# Fitting a helical minibinder to a DUF4376 domain-containing protein

The starting design was a helical minibinder of 78 residues, and its target was a DUF4376 domain-containing protein.

Target sequence: MKYWKQGFYDEPIEGSVEIEDDYYNDLLEGQSEGKEIYEGDNGVPILVEHEYSIDEIKEMKVNRILLYDKSKAVNSFTLSGKEMWLDKDTRVGLKNSISIEQDMGRTETVLWFDGVKYTIPILNALAMLNSLELYALDCYNVTQLHLAAIKKMYIVSQIEEYDYTVGYPEKLLFE

Starting binder sequence: GYIDFDLDKLKEMAQLYIDDPDELLSQFPDEYRDDAEVFFFDLAFFLKRGYGIGGLVRRLQVDFSDDDLKEINRVAQQ

Predicted starting complex, target first:
Amino acid sequence: MKYWKQGFYDEPIEGSVEIEDDYYNDLLEGQSEGKEIYEGDNGVPILVEHEYSIDEIKEMKVNRILLYDKSKAVNSFTLSGKEMWLDKDTRVGLKNSISIEQDMGRTETVLWFDGVKYTIPILNALAMLNSLELYALDCYNVTQLHLAAIKKMYIVSQIEEYDYTVGYPEKLLFE
Amino acid sequence: GYIDFDLDKLKEMAQLYIDDPDELLSQFPDEYRDDAEVFFFDLAFFLKRGYGIGGLVRRLQVDFSDDDLKEINRVAQQ
């Protein structure tokens, strides 16, 4: 036997309601499945589906959008048939270094990805890096539009059904 | 097809994601890490609020591919 008064007890306390062990186990199973225990009108604890606030639903959707924004689904590109990803700091640093190589009269540069060396013409490398920056800017703007759209919503089904994977530019393919 | 996940193990993994996401995600091959992060972010969201995860785990199985779910379960069984 368990006893309920704003929580479960193994022994009766003043004002508690007696709960059979099988019913108590059913309540725990429901709670583990995401339901909540509320006090019914007669003082007996009951299972109720968890009602998420619209703010909680938005927060979950916003976090999915932000995770998608940083994912390989958005941030990868293809170079010579190989999928790769360069973070912003690396792209900026490479552009600076390769621009210096160009000023010094070099015509080719070296990129390393996943332990593999790629030798490419400097003009192609700079064009690639510029295209990647414009692609990243477009992705950023798409992500901001999705976030702004969620912020304005007040219908739960609209928020939950929102497809944040649409609107991103086509991934870049380089030679 | 539903996978009967070990919910206690998933809670343990979700707690690890809260404490050190890279430590959890490094257990997945590269091709599964993005989807694994989405899965465990949602579980961690519930765990932080004291919600049970059984209902969420059942709902997530609709949104993820069979290959993703199989890989998550493979890691959970280690």

All structures and outcomes described here were computed predictions, and none was checked by experiment. At the outset, the binder could not be placed reliably on the target, so its side chains had no contacts that could be trusted.

## The binder's helices and the loop before helix 4

The first step was Glu37Asp/Gly54Ala/Val62Asp, and with it the predicted association with the target seemed to deteriorate. It shortened an acid in helix 3, while in helix 4 it added a methyl group and replaced a nonpolar side chain with a charged one. Neither design had a dependable placement, and the loss could not be assigned to any one edit.

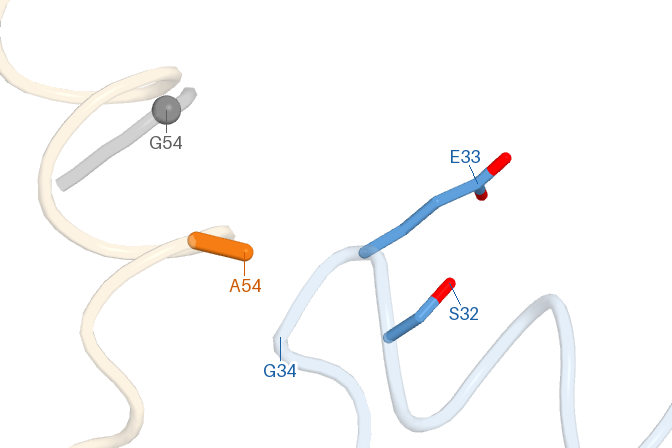
Gly54Ala near target Ser32, Glu33 and Gly34, with the old side chain in gray, the new one in orange and target residues in blue. In every panel, a dashed line is a polar contact in that particular model; some don't hold up in repeat predictions, and the text doesn't count them.

Against the starting design, still the best design so far, Tyr17His/Arg49Tyr/Gly55Leu likely lost on predicted binding. Helix 1 received a smaller ring, helix 3 gave up a positive charge, and helix 4 gained bulk where there had been no side chain. The binder's position stayed uncertain, leaving no contacts to explain the result.

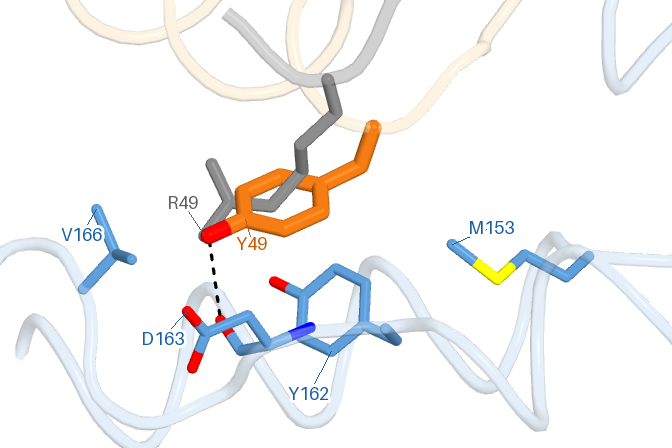
Arg49Tyr with target Met153, Tyr162, Asp163 and Val166, the old binder laid onto the new pose.

Leu56Gln made the modelled interaction neither stronger nor weaker than that of the starting design. It exchanged a hydrophobic side chain in helix 4 for a polar amide of similar size. The binder still had no clear site, and the edit was not kept.

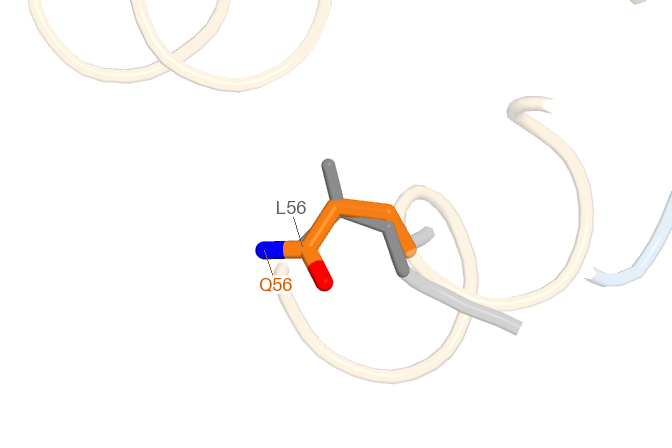
Leu56Gln, with no target residue close enough to be drawn.

For the Glu37Met variant, the predicted affinity declined. Methionine preserved a long, flexible side chain in helix 3 but removed its negative charge. Glutamate may have been useful there, although neither structure was reliable enough to identify a partner for it.

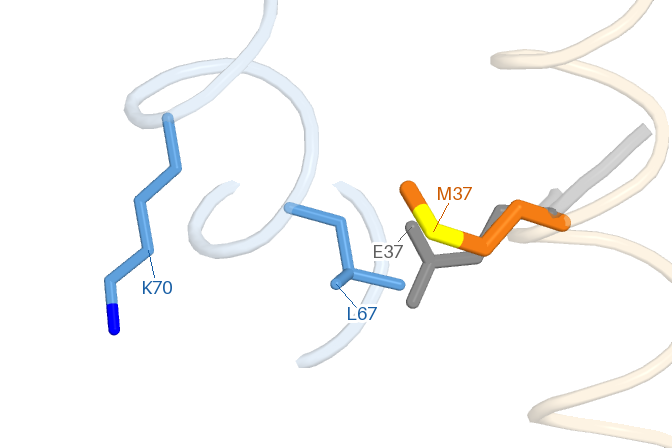
Glu37Met with target Leu67 and Lys70.

With Asp30Tyr/Phe45His/Arg58Tyr, the computed association appeared to weaken. Two charged residues, in helices 3 and 4, became aromatic, and a hydrophobic ring in helix 3 became smaller and more polar. The placement remained unresolved, and the three effects could not be separated.

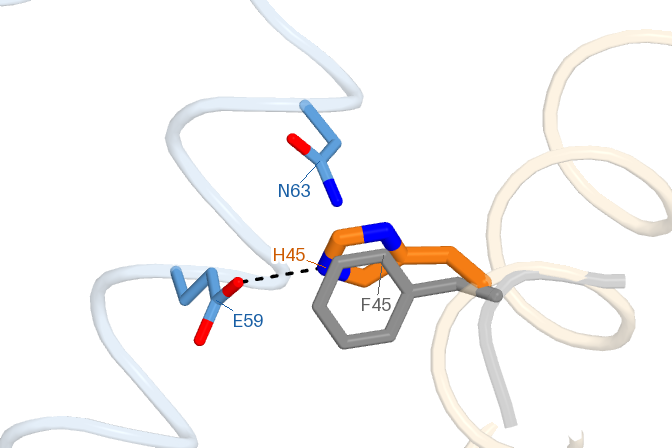
Phe45His with target Glu59 and Asn63, the old binder laid onto the new pose.

Phe45Leu/Arg49Glu/Asp63Glu was predicted to lose on binding to the starting design. In helix 3 it removed an aromatic ring and reversed a charge, and in helix 4 it lengthened an acid. Charge reversal was chemically the most drastic of these changes, but no trustworthy contacts tied the loss to it.

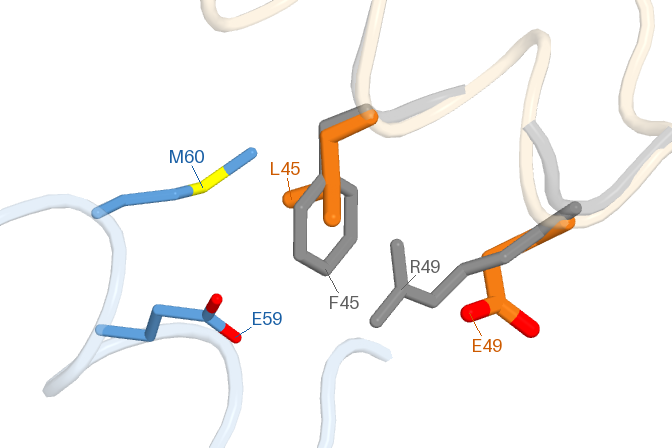
Phe45Leu/Arg49Glu with target Glu59 and Met60, the old binder laid onto the new pose.

Leu56Phe made the predicted interaction weaker. This helix 4 position had accepted glutamine, so the size or rigidity of the ring was a plausible cause. With the binder's location in doubt, no particular clash could be named.

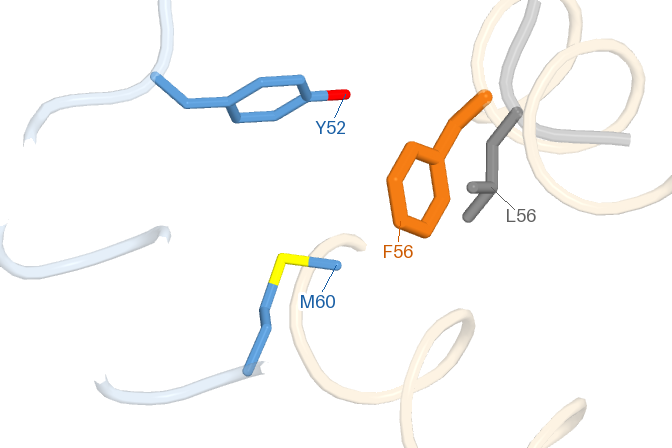
Leu56Phe with target Tyr52 and Met60.

For the Tyr51Phe variant, the computed affinity fell. This loop edit removed only a hydroxyl group, which suggested a role for hydrogen bonding, though the uncertain structures could not confirm one. The starting sequence remained the best design so far.

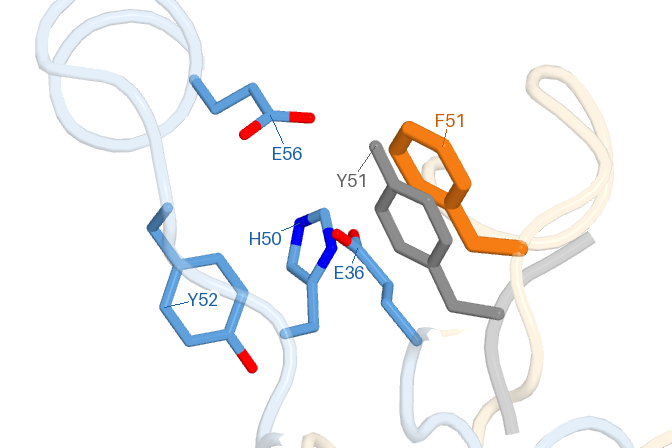
Tyr51Phe with target Glu36, His50, Tyr52 and Glu56.

With Phe41Ala, the predicted association seemed to improve greatly. A large ring in helix 3 was cut back to a methyl group, and the binder now took up a well-defined position in which Ala41 only grazed target Leu67. Since alanine contributed so little contact, the gain probably came from removing an obstruction that had kept the helix from settling against the target. The edit was carried forward.

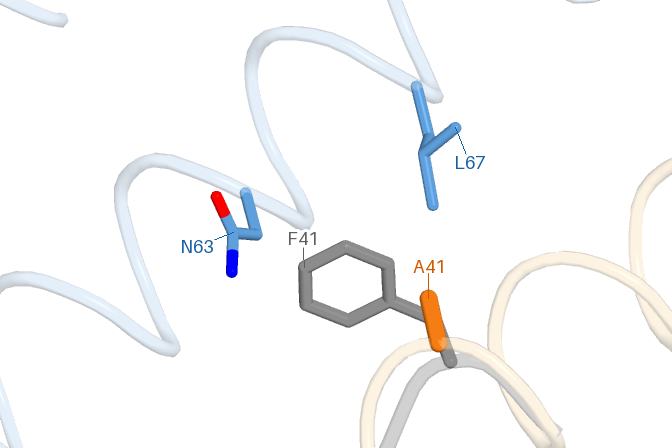
Phe41Ala with target Asn63 and Leu67.

## Helix 4 and the target's Gln31 to Glu36 segment

Against the best design so far, which now carried Ala41, Gly54Ala likely won on predicted binding. The glycine, in helix 4, had formed a hydrogen bond between its backbone and that of target Ser32. Alanine instead rested against target Gln31 and made a hydrogen bond from its backbone to target Glu36. Elsewhere, binder Leu7 met target Gln31, binder Phe46 met target His50, and binder Gly55 gained a main-chain hydrogen bond with target Gly34.

Alanine offers a small packing surface and favors a helix more than glycine does, and either property may have helped. The same edit had been part of the unfavorable first step, but there it came with two other edits and with Phe41 still present. This time it was kept.

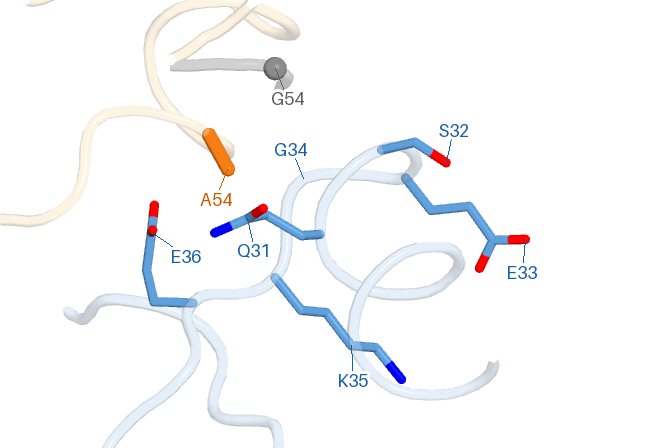
Gly54Ala with the target segment from Gln31 to Glu36.

## Helix 3 and the target's Leu67 to Lys72 segment

Relative to the Phe41Ala/Gly54Ala design, Ala41Tyr made the modelled interaction far weaker. Where alanine had lightly brushed target Leu67, tyrosine left the whole binder without a reliable placement. Both aromatic residues tried at position 41 had now behaved this way, supporting the inference that a ring did not fit there.

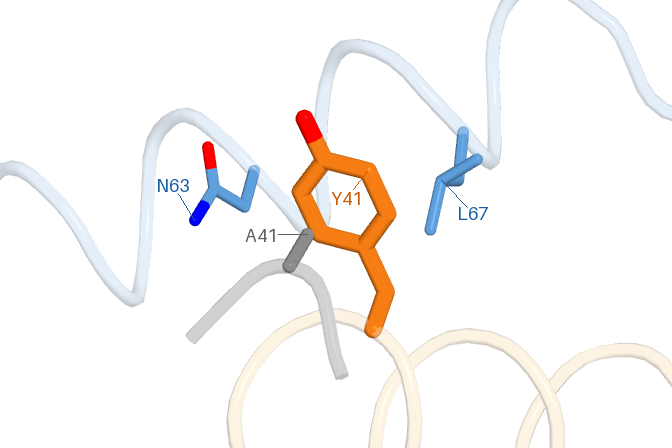
Ala41Tyr with target Asn63 and Leu67.

For the Asp30Val/Asp34Asn/Leu56Phe variant, the expected affinity dropped sharply. Beforehand, binder Asp30 had formed a salt bridge with target Lys72, while binder Asp34 lay against target Ser71 and hydrogen-bonded to the Lys72 backbone. In helix 4, Leu56 had contacted target Met60. Afterward, the binder had no dependable position. Removing two negative charges beside a lysine could have been costly, as could the ring at position 56, but this step did not distinguish them.

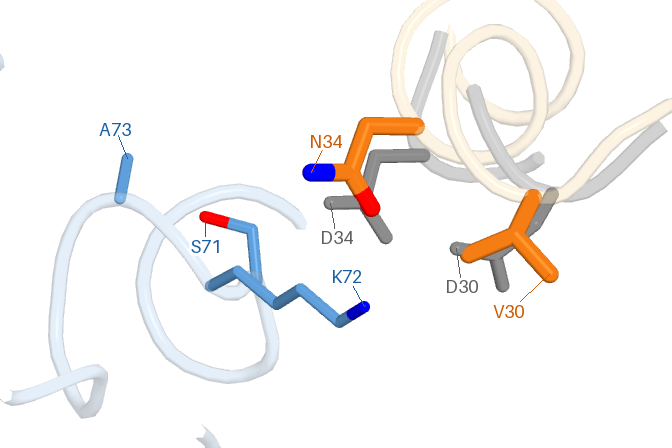
Asp30Val/Asp34Asn with target Ser71, Lys72 and Ala73.

With Asp34Glu, the modelled association seemed to worsen. The longer acid kept the contact with target Ser71 and the hydrogen bond to the target's Lys72 backbone, and it added packing against Lys72. Farther away, however, binder Leu7 parted from target Gln31, binder Phe46 left target His50, and binder Ala54 lost its hydrogen bond to target Glu36. The extra methylene may have nudged the binder, so that a local gain came at a cost elsewhere. Phe41Ala/Gly54Ala remained the best design so far.

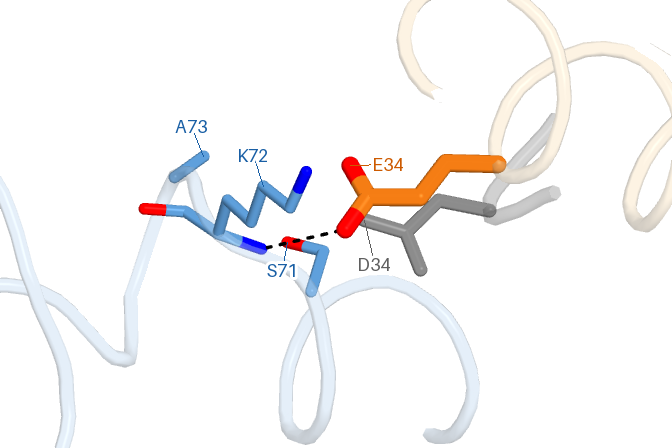
Asp34Glu with target Ser71, Lys72 and Ala73.

## Helix 4 and the target's Glu33 and Met60

Asp34Glu/Leu56Gln/Arg58Lys was predicted to win on binding against the best design so far. Binder Glu34 again added packing against target Lys72 to the contacts aspartate had made, and binder Gln56 lay against target Met60 as leucine had. Arg58 had simply leaned on target Glu33, whereas Lys58 hydrogen-bonded to that residue's backbone and touched both Glu33 and Gly34 of the target. Binder Tyr51 also gained contact with target Tyr52, while binder Phe46 lost target His50.

Because Asp34Glu alone had been unfavorable, one or both helix 4 edits apparently more than made up for it. Lysine's amino group suits a backbone carbonyl, making the new hydrogen bond a reasonable explanation, but Arg58Lys was never tested alone. All three edits were carried forward.

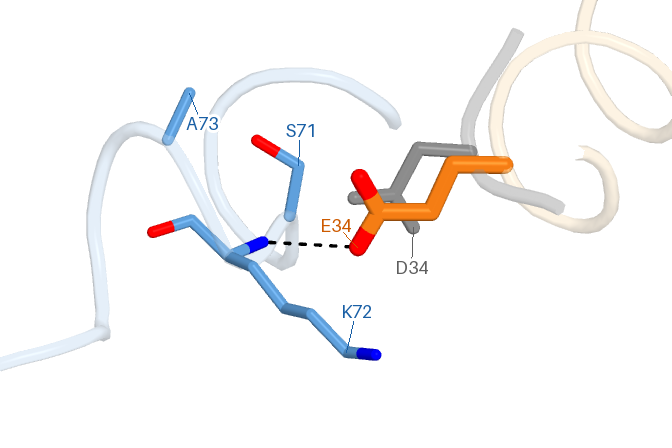
Asp34Glu with target Ser71, Lys72 and Ala73.

Relative to this new best design, Lys58Leu made the computed interaction much weaker. Leucine's side chain could not hydrogen-bond to the target's Glu33 backbone, and it lay against target Gln31 as the binder shifted. Binder Leu7 moved from target Gln31 to target Gln6, binder Ala54 also left Gln31, and the backbone of binder Gly52 lost its hydrogen bond to target Tyr38. A long, positively charged side chain at position 58 had probably helped hold this region in register.

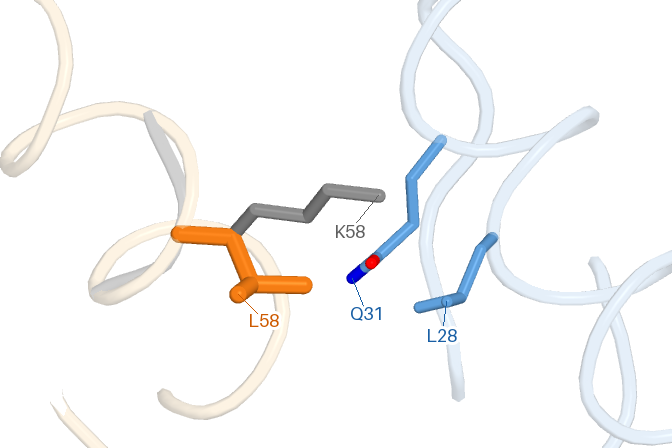
Lys58Leu with target Leu28 and Gln31, the old binder laid onto the new pose.

For the Gln56Phe variant, the predicted affinity declined steeply. Phenylalanine still contacted target Met60, and its backbone gained a hydrogen bond to target Glu36. Yet binder Leu7 lost target Gln31, and target Gly34 lost both its contact with binder Ala54 and its main-chain hydrogen bond with binder Gly55. Every variant with Phe56 had fared worse, consistent with a ring too bulky to let helix 4 sit closely. The edit was not kept.

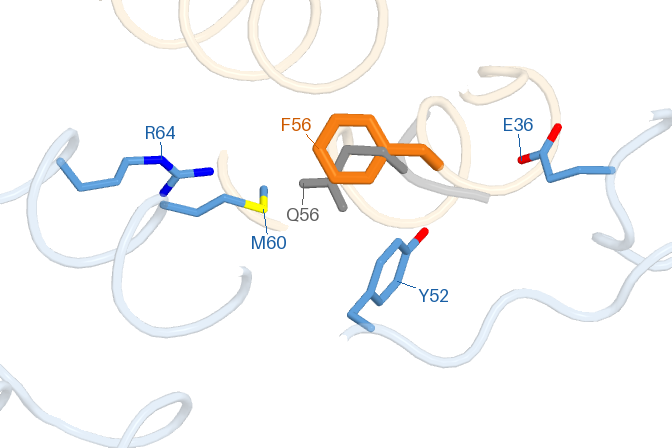
Gln56Phe with target Glu36, Tyr52, Met60 and Arg64.

## The interface as a whole

The best design overall was Asp34Glu/Phe41Ala/Gly54Ala/Leu56Gln/Arg58Lys. It had a confidently modelled interface and was predicted to bind far better than the starting design.

Final binder sequence: GYIDFDLDKLKEMAQLYIDDPDELLSQFPDEYREDAEVFFADLAFFLKRGYGIAGQVKRLQVDFSDDDLKEINRVAQQ

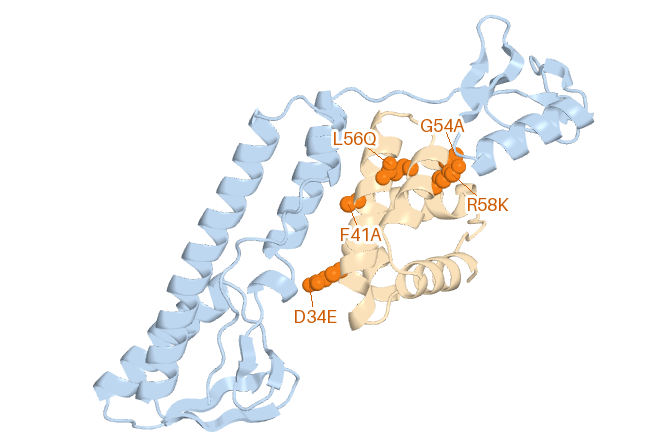
The whole final complex, with the target in pale blue, the binder in pale orange and side chains that differ from the start as orange spheres.

Along helix 3, the predictions favored a hydrophobic patch bordered by complementary charges. Binder Val38 lay against target Arg64 and Leu67, binder Phe45 against target Glu56, Glu59 and Met60, and binder Phe46 against target Tyr52 and Met60. Salt bridges joined binder Glu37 to target Lys70 and binder Arg49 to target Glu59, while binder Asp42 and, from helix 4, Asp63 both paired with target Arg64. An acid at binder position 34 met target Ser71 and Lys72, with no evidence that glutamate was better than aspartate. Most of these positions were not edited singly, so their roles were inferred from the structure.

In the loop and helix 4, the favored design relied heavily on hydrogen bonds. Binder Tyr51 bonded to target Glu56 while resting against target His50 and Tyr52. The binder's backbone at Gly52, Ala54 and Gly55 bonded to the target's Tyr38, Glu36 and Gly34, and binder Leu7 joined Ala54 against target Gln31. This arrangement suited alanine at position 54, glutamine or leucine at 56, and a long, basic side chain at 58.

Above all, the predictions favored a small side chain at binder position 41, beside target Leu67. They argued against aromatic rings at 41 and 56, against leucine at 58, and against adding a local contact at the expense of the backbone hydrogen bonds around the start of helix 4.